# Designing a minibinder against an anti-sigma factor antagonist

The target is an anti-sigma factor antagonist from Gammaproteobacteria.

Target sequence: MSAKNGSGNRWWCSRGTGVGRDKMELTKRVLDNTVVVDIAGSLDTQTAGSAIDALQVHLDTSPDHLLINLSGLDFVSSSGLRVILRAAKRVRAYGGKMKVCGAQGMVKEVLEISGFDRLLELHDEEAQALAAF

Starting binder: NDELSEKEFALLIIFLETVEIILKDPIIENKEQAKFYKRLLKRLVSKSKDKEIKKIYKKLDKRMDKKIEILEKEEEEEEQ

Co-folded model of the target and the binder:
């Protein structure tokens, strides 16, 4: 068991359920005109700030195509969804294109129930998303 | 069944929080997206009998109506 968790109001973190991870990893890959950002671990209230900061570094170069790969993401809260939506708004503002791929399990369910397919272009796999650019 | 599972309820909460985020930031860009979210909001909340969920719904539904009104006016002005 790690040190004390301060998870009080995680999105279904209540007495009997929900435990988020304390870690988030964000890494960049470059494929021609596409910047691919892999987000892994947990994207929640505790990690959203770090995710925003890390994404800003990549968005400051105004890549023509941005792909966010969520295949390594185990958990997302509404704070995490805000990170993704804010990135989409920023990319749209400089005239780029953003897509999202690879959501699995609970993360995929969260995106589906939240209607994200009406706000963003979602693909099951990275190869599909890359081909659609 | 009249009751939501623990998982279904948690997903509903995430959805409601996401709608609040979408309304705070100008993420919704056209009236079709706004109308979609208004319909989705009603459909998902109808599965719950929780009084606090209904209160949240009423507040969000009113805000969504305002957003739709604004977007409809903007589209009318563009058609000029």
């Amino acid at each position: 068991m790690s040190a004390k968790n301060g998870s009080g109001n995680r999105w279904w973190c209540s007495r009997g359920t929900g435990v988020g991870r304390d870690k988030m990893e964000l890494t960049k890959r470059v494929l021609d005109n596409t910047v691919v950002v892999d987000i892994a671990g947990s994207l929640d209230t505790q990690t959203a700030g770090s995710a925003i900061d890390a994404l800003q570094v990549h968005l400051d170069t105004s890549p023509d195509h941005l792909l966010i790969n969520l295949s390594g993401l185990d958990f997302v809260s509404s704070s995490g969804l805000r990170v993704i939506l804010r990135a989409a708004k920023r990319v749209r503002a400089y005239g780029g294109k953003m897509k999202v791929c690879g959501a699995q399990g609970m993360v995929k369910e969260v995106l589906e129930i939240s209607g994200f397919d009406r706000l963003l272009e979602l693909h099951d796999e990275e190869a599909q998303a890359l081909a659609a650019f | 069944n009249d009751e939501l599972s623990e998982k279904e309820f948690a997903l509903l909460i995430i959805f409601l929080e996401t709608v609040e985020i979408i309304l705070k930031d100008p993420i919704i860009e056209n009236k079709e997206q706004a109308k979609f979210y208004k319909r989705l909001l009603k459909r998902l909340v109808s599965k719950s009998k929780d009084k606090e969920i209904k209160k949240i719904y009423k507040k969000l539904d009113k805000r969504m109506d305002k957003k739709i009104e604004i977007l409809e006016k903007e589209e009318e002005e563009e058609e000029q």

All structures and binding effects described here are computational predictions, not measurements.

## Round 1: T18I, I21F, K24E and Y37E

Together, these replacements are predicted to destabilize the complex severely. In the starting binder, T18 rests against the target's L81 and I21 against its S78 and R82, while K24 has no steady partner. Binder Y37 hydrogen-bonds to the backbone of target S114 and G115 and packs against both, as well as L119. Putting a carboxylate in place of that ring is plausibly costly, but the variant cannot be placed reliably, so the cause stays open.

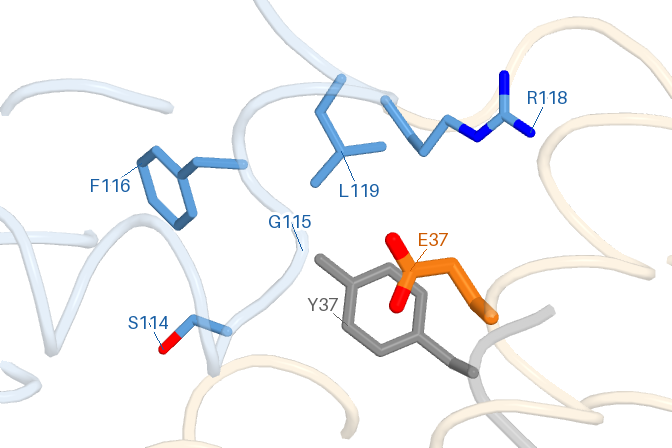
Y37E near target S114, G115 and L119, with the old side chain gray, the new one orange and target residues blue. Throughout, dashed lines are the polar contacts of just the one model drawn; the text goes by what most predictions agree on, which may be fewer bonds.

## Round 2: E79A

E79A leaves the predicted stability of the complex essentially unchanged. This position on the binder's third helix makes no lasting target contact as either glutamate or alanine, so the starting design remains the current lead.

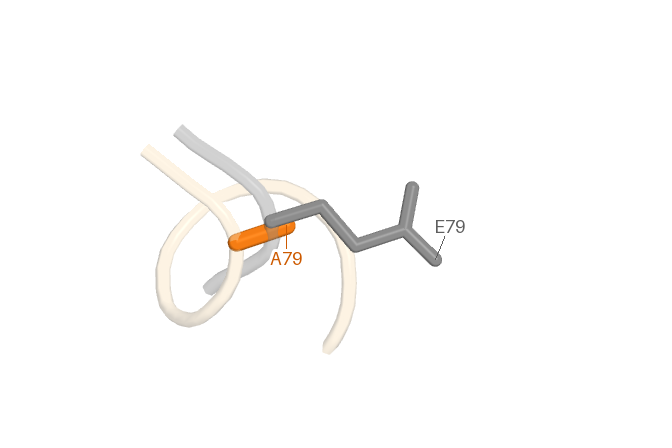
E79A, with no target residue close enough to draw.

## Round 3: F15V, T18V, K67L and E78A

The complex is predicted to be far less stable with this set. Binder F15 lies against target S114, a contact the shorter valine gives up, and position 18 trades the target's L81 for L85. Binder positions 67 and 78 stay out of contact.

Elsewhere, binder I27 gains a backbone hydrogen bond to target R92, but P26 and I27 come away from target K89, and L44 from target I113. That pattern suggests the whole binder seats differently.

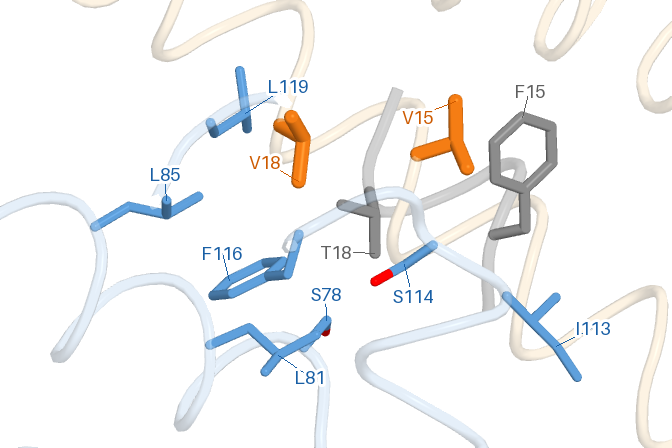
T18V and F15V with target L81, L85 and S114.

## Round 4: I22L

I22L is predicted to stabilize the complex, and it becomes the current lead. Both isoleucine and leucine at this first-helix position pack against the target's L119, so no new partner explains the gain. Leucine branches farther from the backbone and is generally more comfortable in a helix; either property might improve the fit.

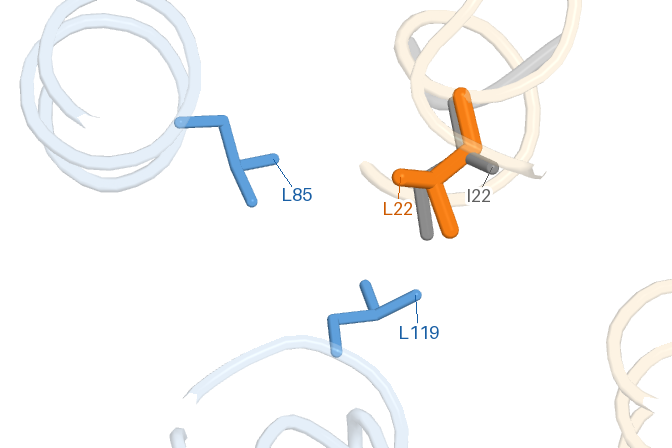
I22L beside target L85 and L119.

## Round 5: E17D

Shortening binder E17 to aspartate is predicted to destabilize the complex. The glutamate, on the first helix, hydrogen-bonds to target S78, whereas aspartate only grazes that serine. The charge is the same, so the likely issue is reach: one methylene fewer seems to leave the carboxylate short of its partner.

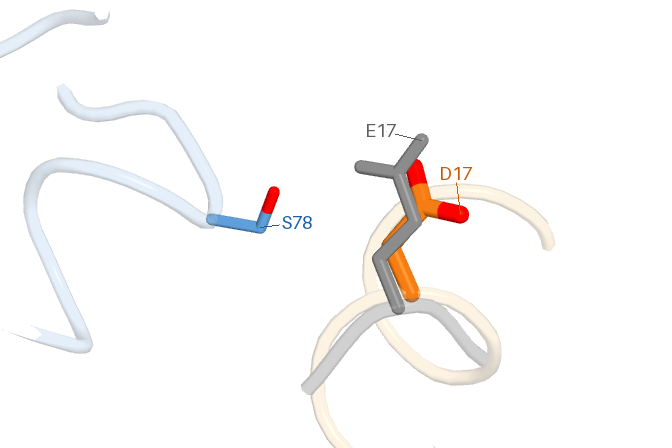
E17D next to target S78.

## Round 6: E6Y, A10I, F36R and L40I

This combination is predicted to destabilize the complex greatly. In the current lead, E6 brushes the target's N5 and W11, A10 has no consistent contact, and L40 skims target I113, S114 and G115. F36, on the binder's second helix, packs against target R118. An arginine there would bring like charges together, a possible penalty that cannot be checked because the variant has no dependable binding orientation.

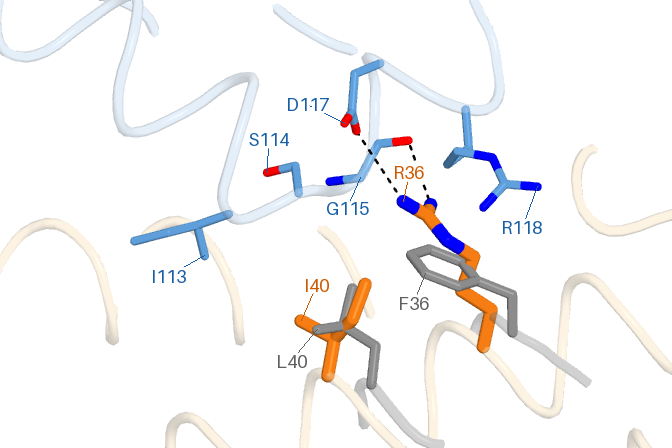
F36R and L40I near target I113, S114, G115 and R118.

## Round 7: E17Y, L22D, F36W and L44E

A large loss of stability is predicted for this variant, whose position on the target is uncertain. Binder L22 and L44 ordinarily lie against target L119 and I113, and acids are poor partners for such nonpolar side chains. The same set also puts bulkier residues in place of E17, which bonds to target S78, and F36, which leans on target R118, so no single replacement can be blamed.

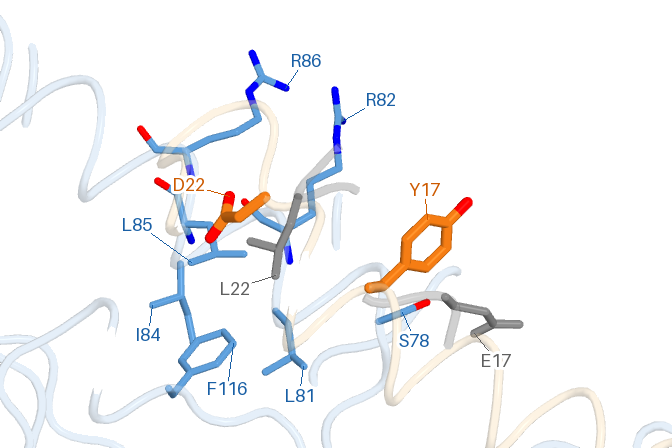
E17Y and L22D, with the variant laid onto the earlier design's pose, near target S78, L81, R82 and L85.

## Round 8: E29Q

With E29Q, the complex is predicted to be about as stable as before. E29, in the loop after the binder's first helix, forms a salt bridge with target R92. Glutamine hydrogen-bonds to the same arginine and packs against it, so a neutral polar partner appears to serve equally well. The current lead keeps its glutamate.

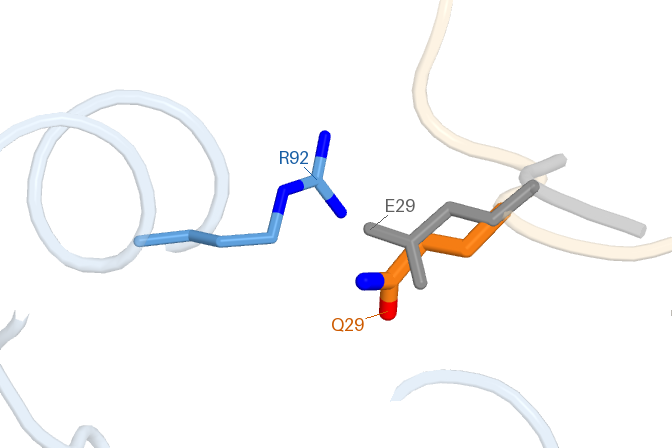
E29Q facing target R92.

## Round 9: E6P, I14M, F15V and E79A

These replacements are predicted to leave the complex much less stable. Binder M14 keeps the isoleucine's contact with target V110 and extends to S77 and S78. However, V15 only skims target I113 and S114, where phenylalanine sat against S114, and binder L11 loses target M106 and V110. Proline gives up the faint contacts of position 6, and position 79 still has none.

F15V also featured in round 3, which casts suspicion on shrinking this side chain without isolating its effect.

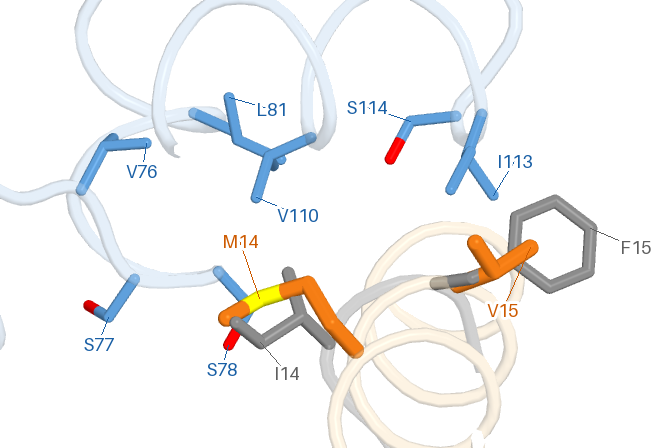
I14M and F15V among target S77, S78, V110, I113 and S114.

## Round 10: E6I, L22T, L40F and L44K

The prediction here is a strongly destabilized complex, with no well-defined binding mode. Threonine offers less nonpolar surface where binder L22 meets target L119, and lysine brings a charge to where L44 meets target I113. Both may erode hydrophobic packing, although the larger ring at position 40 or the isoleucine at position 6, both lightly engaged sites, could also contribute.

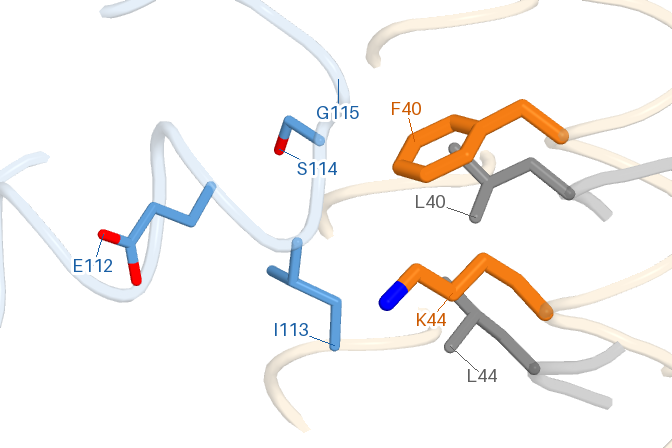
L40F and L44K near target I113, S114 and G115.

## Round 11: E6R, L11M, E17V and L40Y

This set is predicted to destabilize the complex sharply. In the current lead, L11 nestles against the target's M106, V110 and I113, a nonpolar patch that methionine may fit differently. Valine cannot make the side-chain hydrogen bond from binder E17 to target S78, and positions 6 and 40 both grow. The variant's placement is too uncertain to separate these effects.

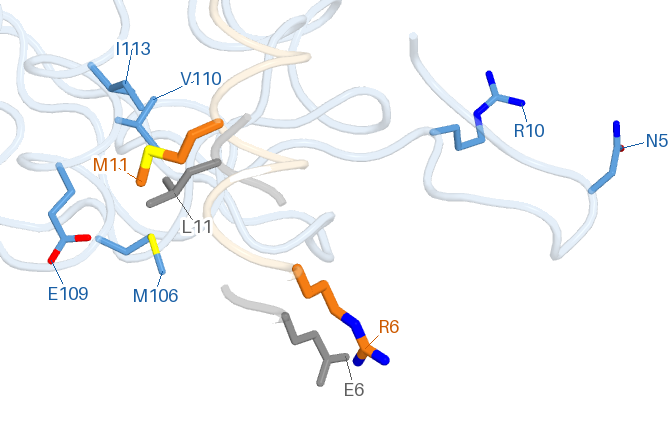
L11M and E6R near target N5, M106, V110 and I113.

## Round 12: I13V

I13V makes no appreciable difference to predicted stability. Although it belongs to the binder's first helix, position 13 holds no steady contact with the target in either form, which probably explains why it can spare a methyl group. The current lead stands.

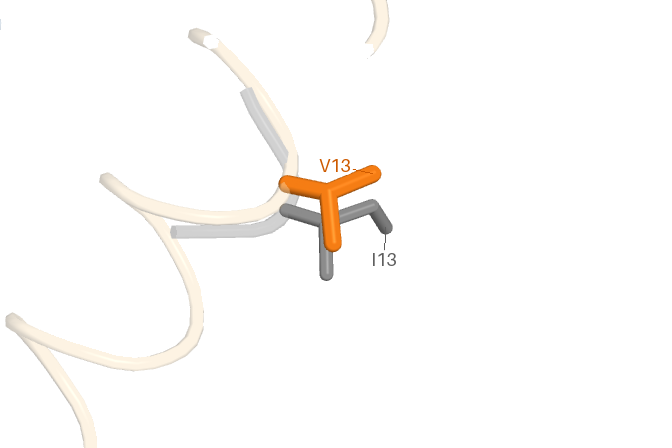
I13V, with no target residue near enough to show.

## Round 13: I27M

The predicted stability holds roughly level with I27M. In the binder's loop, I27 packs against target L85. Methionine keeps that contact and adds target K89, which also forms a new salt bridge with binder D25. The extra contacts bring no evident benefit, and the replacement is not carried forward.

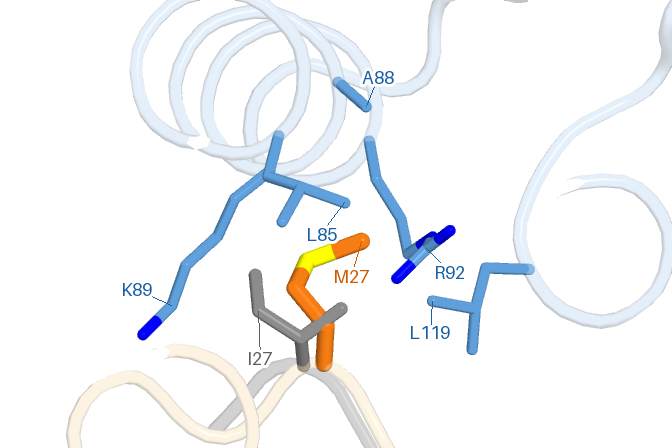
I27M beside target L85 and K89.

## Round 14: K7N, T18Y, I21W and D25Y

Taken together, these changes are predicted to destabilize the complex substantially. The larger rings do find more surface: binder Y18 adds target L85 and S114 to L81, and W21 leaves target S78 to lie along R82, L85 and R86. Binder Q33 also picks up target L119.

Meanwhile, the salt bridges from binder K7 to target E109 and from binder D25 to target R82 disappear with nothing in their place, and binder L11 slips off target M106. The added bulk may fail to repay the lost charge pairing, or may itself disturb the fit.

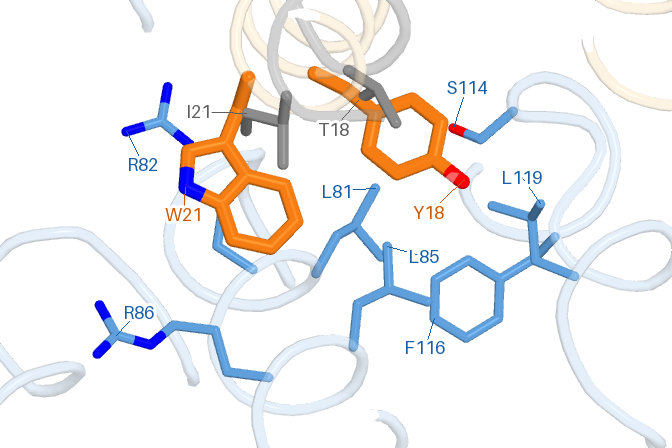
T18Y and I21W against target L81, R82, L85, R86 and S114.

## Round 15: Y37F

Removing the hydroxyl of binder Y37 is predicted to destabilize the complex. Phenylalanine still packs against target G115 and L119, but it loses the hydrogen bonds to the S114 and G115 backbone, along with the packing on S114. The hydroxyl therefore seems to anchor the second helix in a way the ring alone cannot.

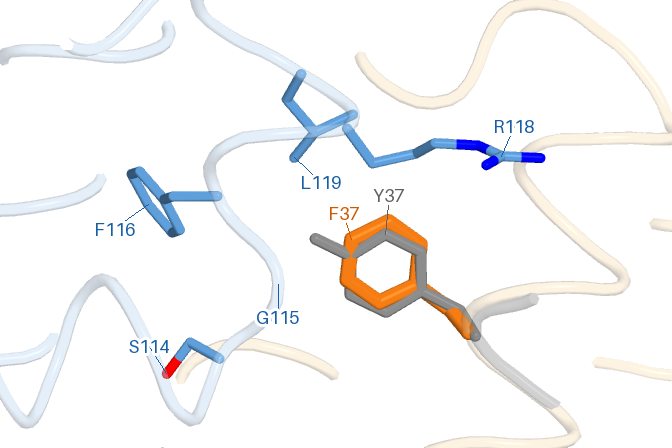
Y37F next to target S114, G115 and L119.

## Round 16: N1S, E6P, P26D and E29Q

This group is predicted to stabilize the complex greatly, and it becomes the current lead, with I22L retained. Binder position 1 remains out of contact, and P6 drops the glancing contacts with target N5 and W11. D26 only brushes target K89, as the proline did, while Q29 swaps the salt bridge to target R92 for a hydrogen bond and packing.

Nearby, binder L22 gains target L85, and D25 forms a backbone hydrogen bond with target K89. Releasing the proline at 26 might let the loop settle closer, but that is conjecture. E29Q alone was neutral and E6P appeared in a much poorer variant, so the credit belongs to the combination.

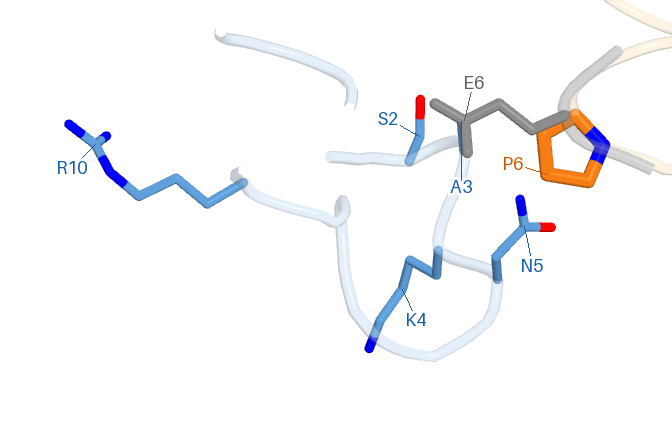
E6P near the target's K4, N5 and R10.

## Round 17: Y37N

Y37N is predicted to make the complex less stable than the current lead. Asparagine loses the tyrosine's hydrogen bonds and packing at target S114 and G115, and hardly reaches L119. Binder Q33 gains contact with target L119, while L11 loses target M106. Read alongside Y37F, this suggests that the site needs both a long, flat side chain and a hydrogen-bonding tip.

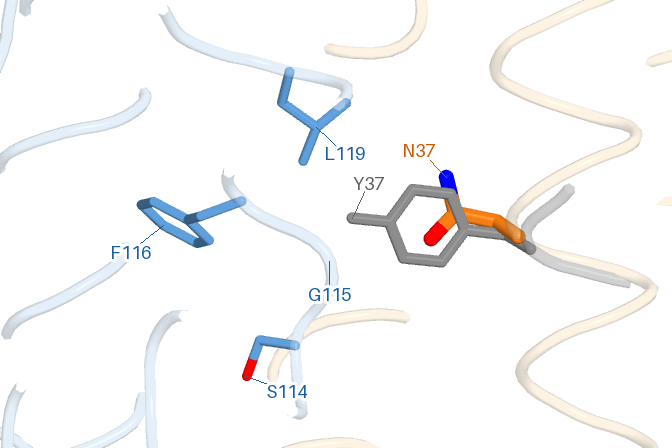
Y37N near target S114, G115 and L119.

## The final design and what the target favors

The best design comes from round 16. It carries N1S, E6P, I22L, P26D and E29Q, and is predicted to form a far more stable complex than the starting binder, with a confidently modelled interface.

Final binder: SDELSPKEFALLIIFLETVEILLKDDIIQNKEQAKFYKRLLKRLVSKSKDKEIKKIYKKLDKRMDKKIEILEKEEEEEEQ

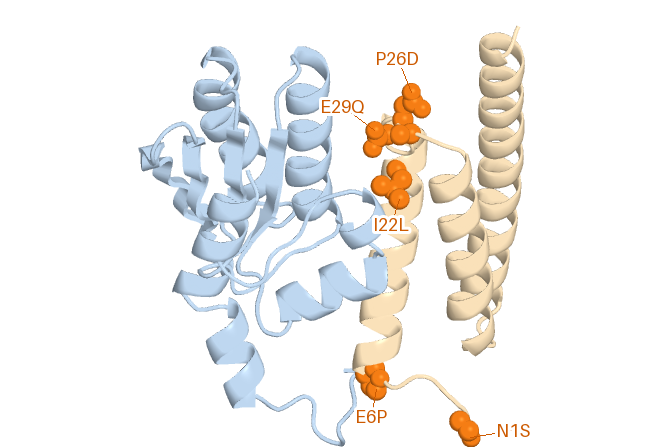
The final complex, with the target pale blue, the binder pale orange and side chains that differ from the start as orange spheres.

The predictions favor a nonpolar face along the binder's first helix: L11 and I14 against the target patch around V110, T18 against target L81, and I21 against target S78 and R82. At binder position 22, facing target L85 and L119, leucine is preferred to isoleucine. On the second helix, F36 covers target G115 and R118, and L44 meets target I113.

Single replacements support two polar choices most clearly: tyrosine at binder position 37 for the backbone of target S114 and G115, and glutamate at 17 to reach target S78. The final model also pairs binder K7 with target E109 and binder D25 with target R82 and R86. In the loop, isoleucine or methionine at 27 suits target L85, and glutamate or glutamine at 29 suits target R92.

The predictions argue against shortening binder E17 or removing the hydroxyl of Y37. More tentatively, because the evidence comes from combined replacements, they discourage shrinking F15, placing charges at 22 or 44, and trading salt bridges for aromatic bulk.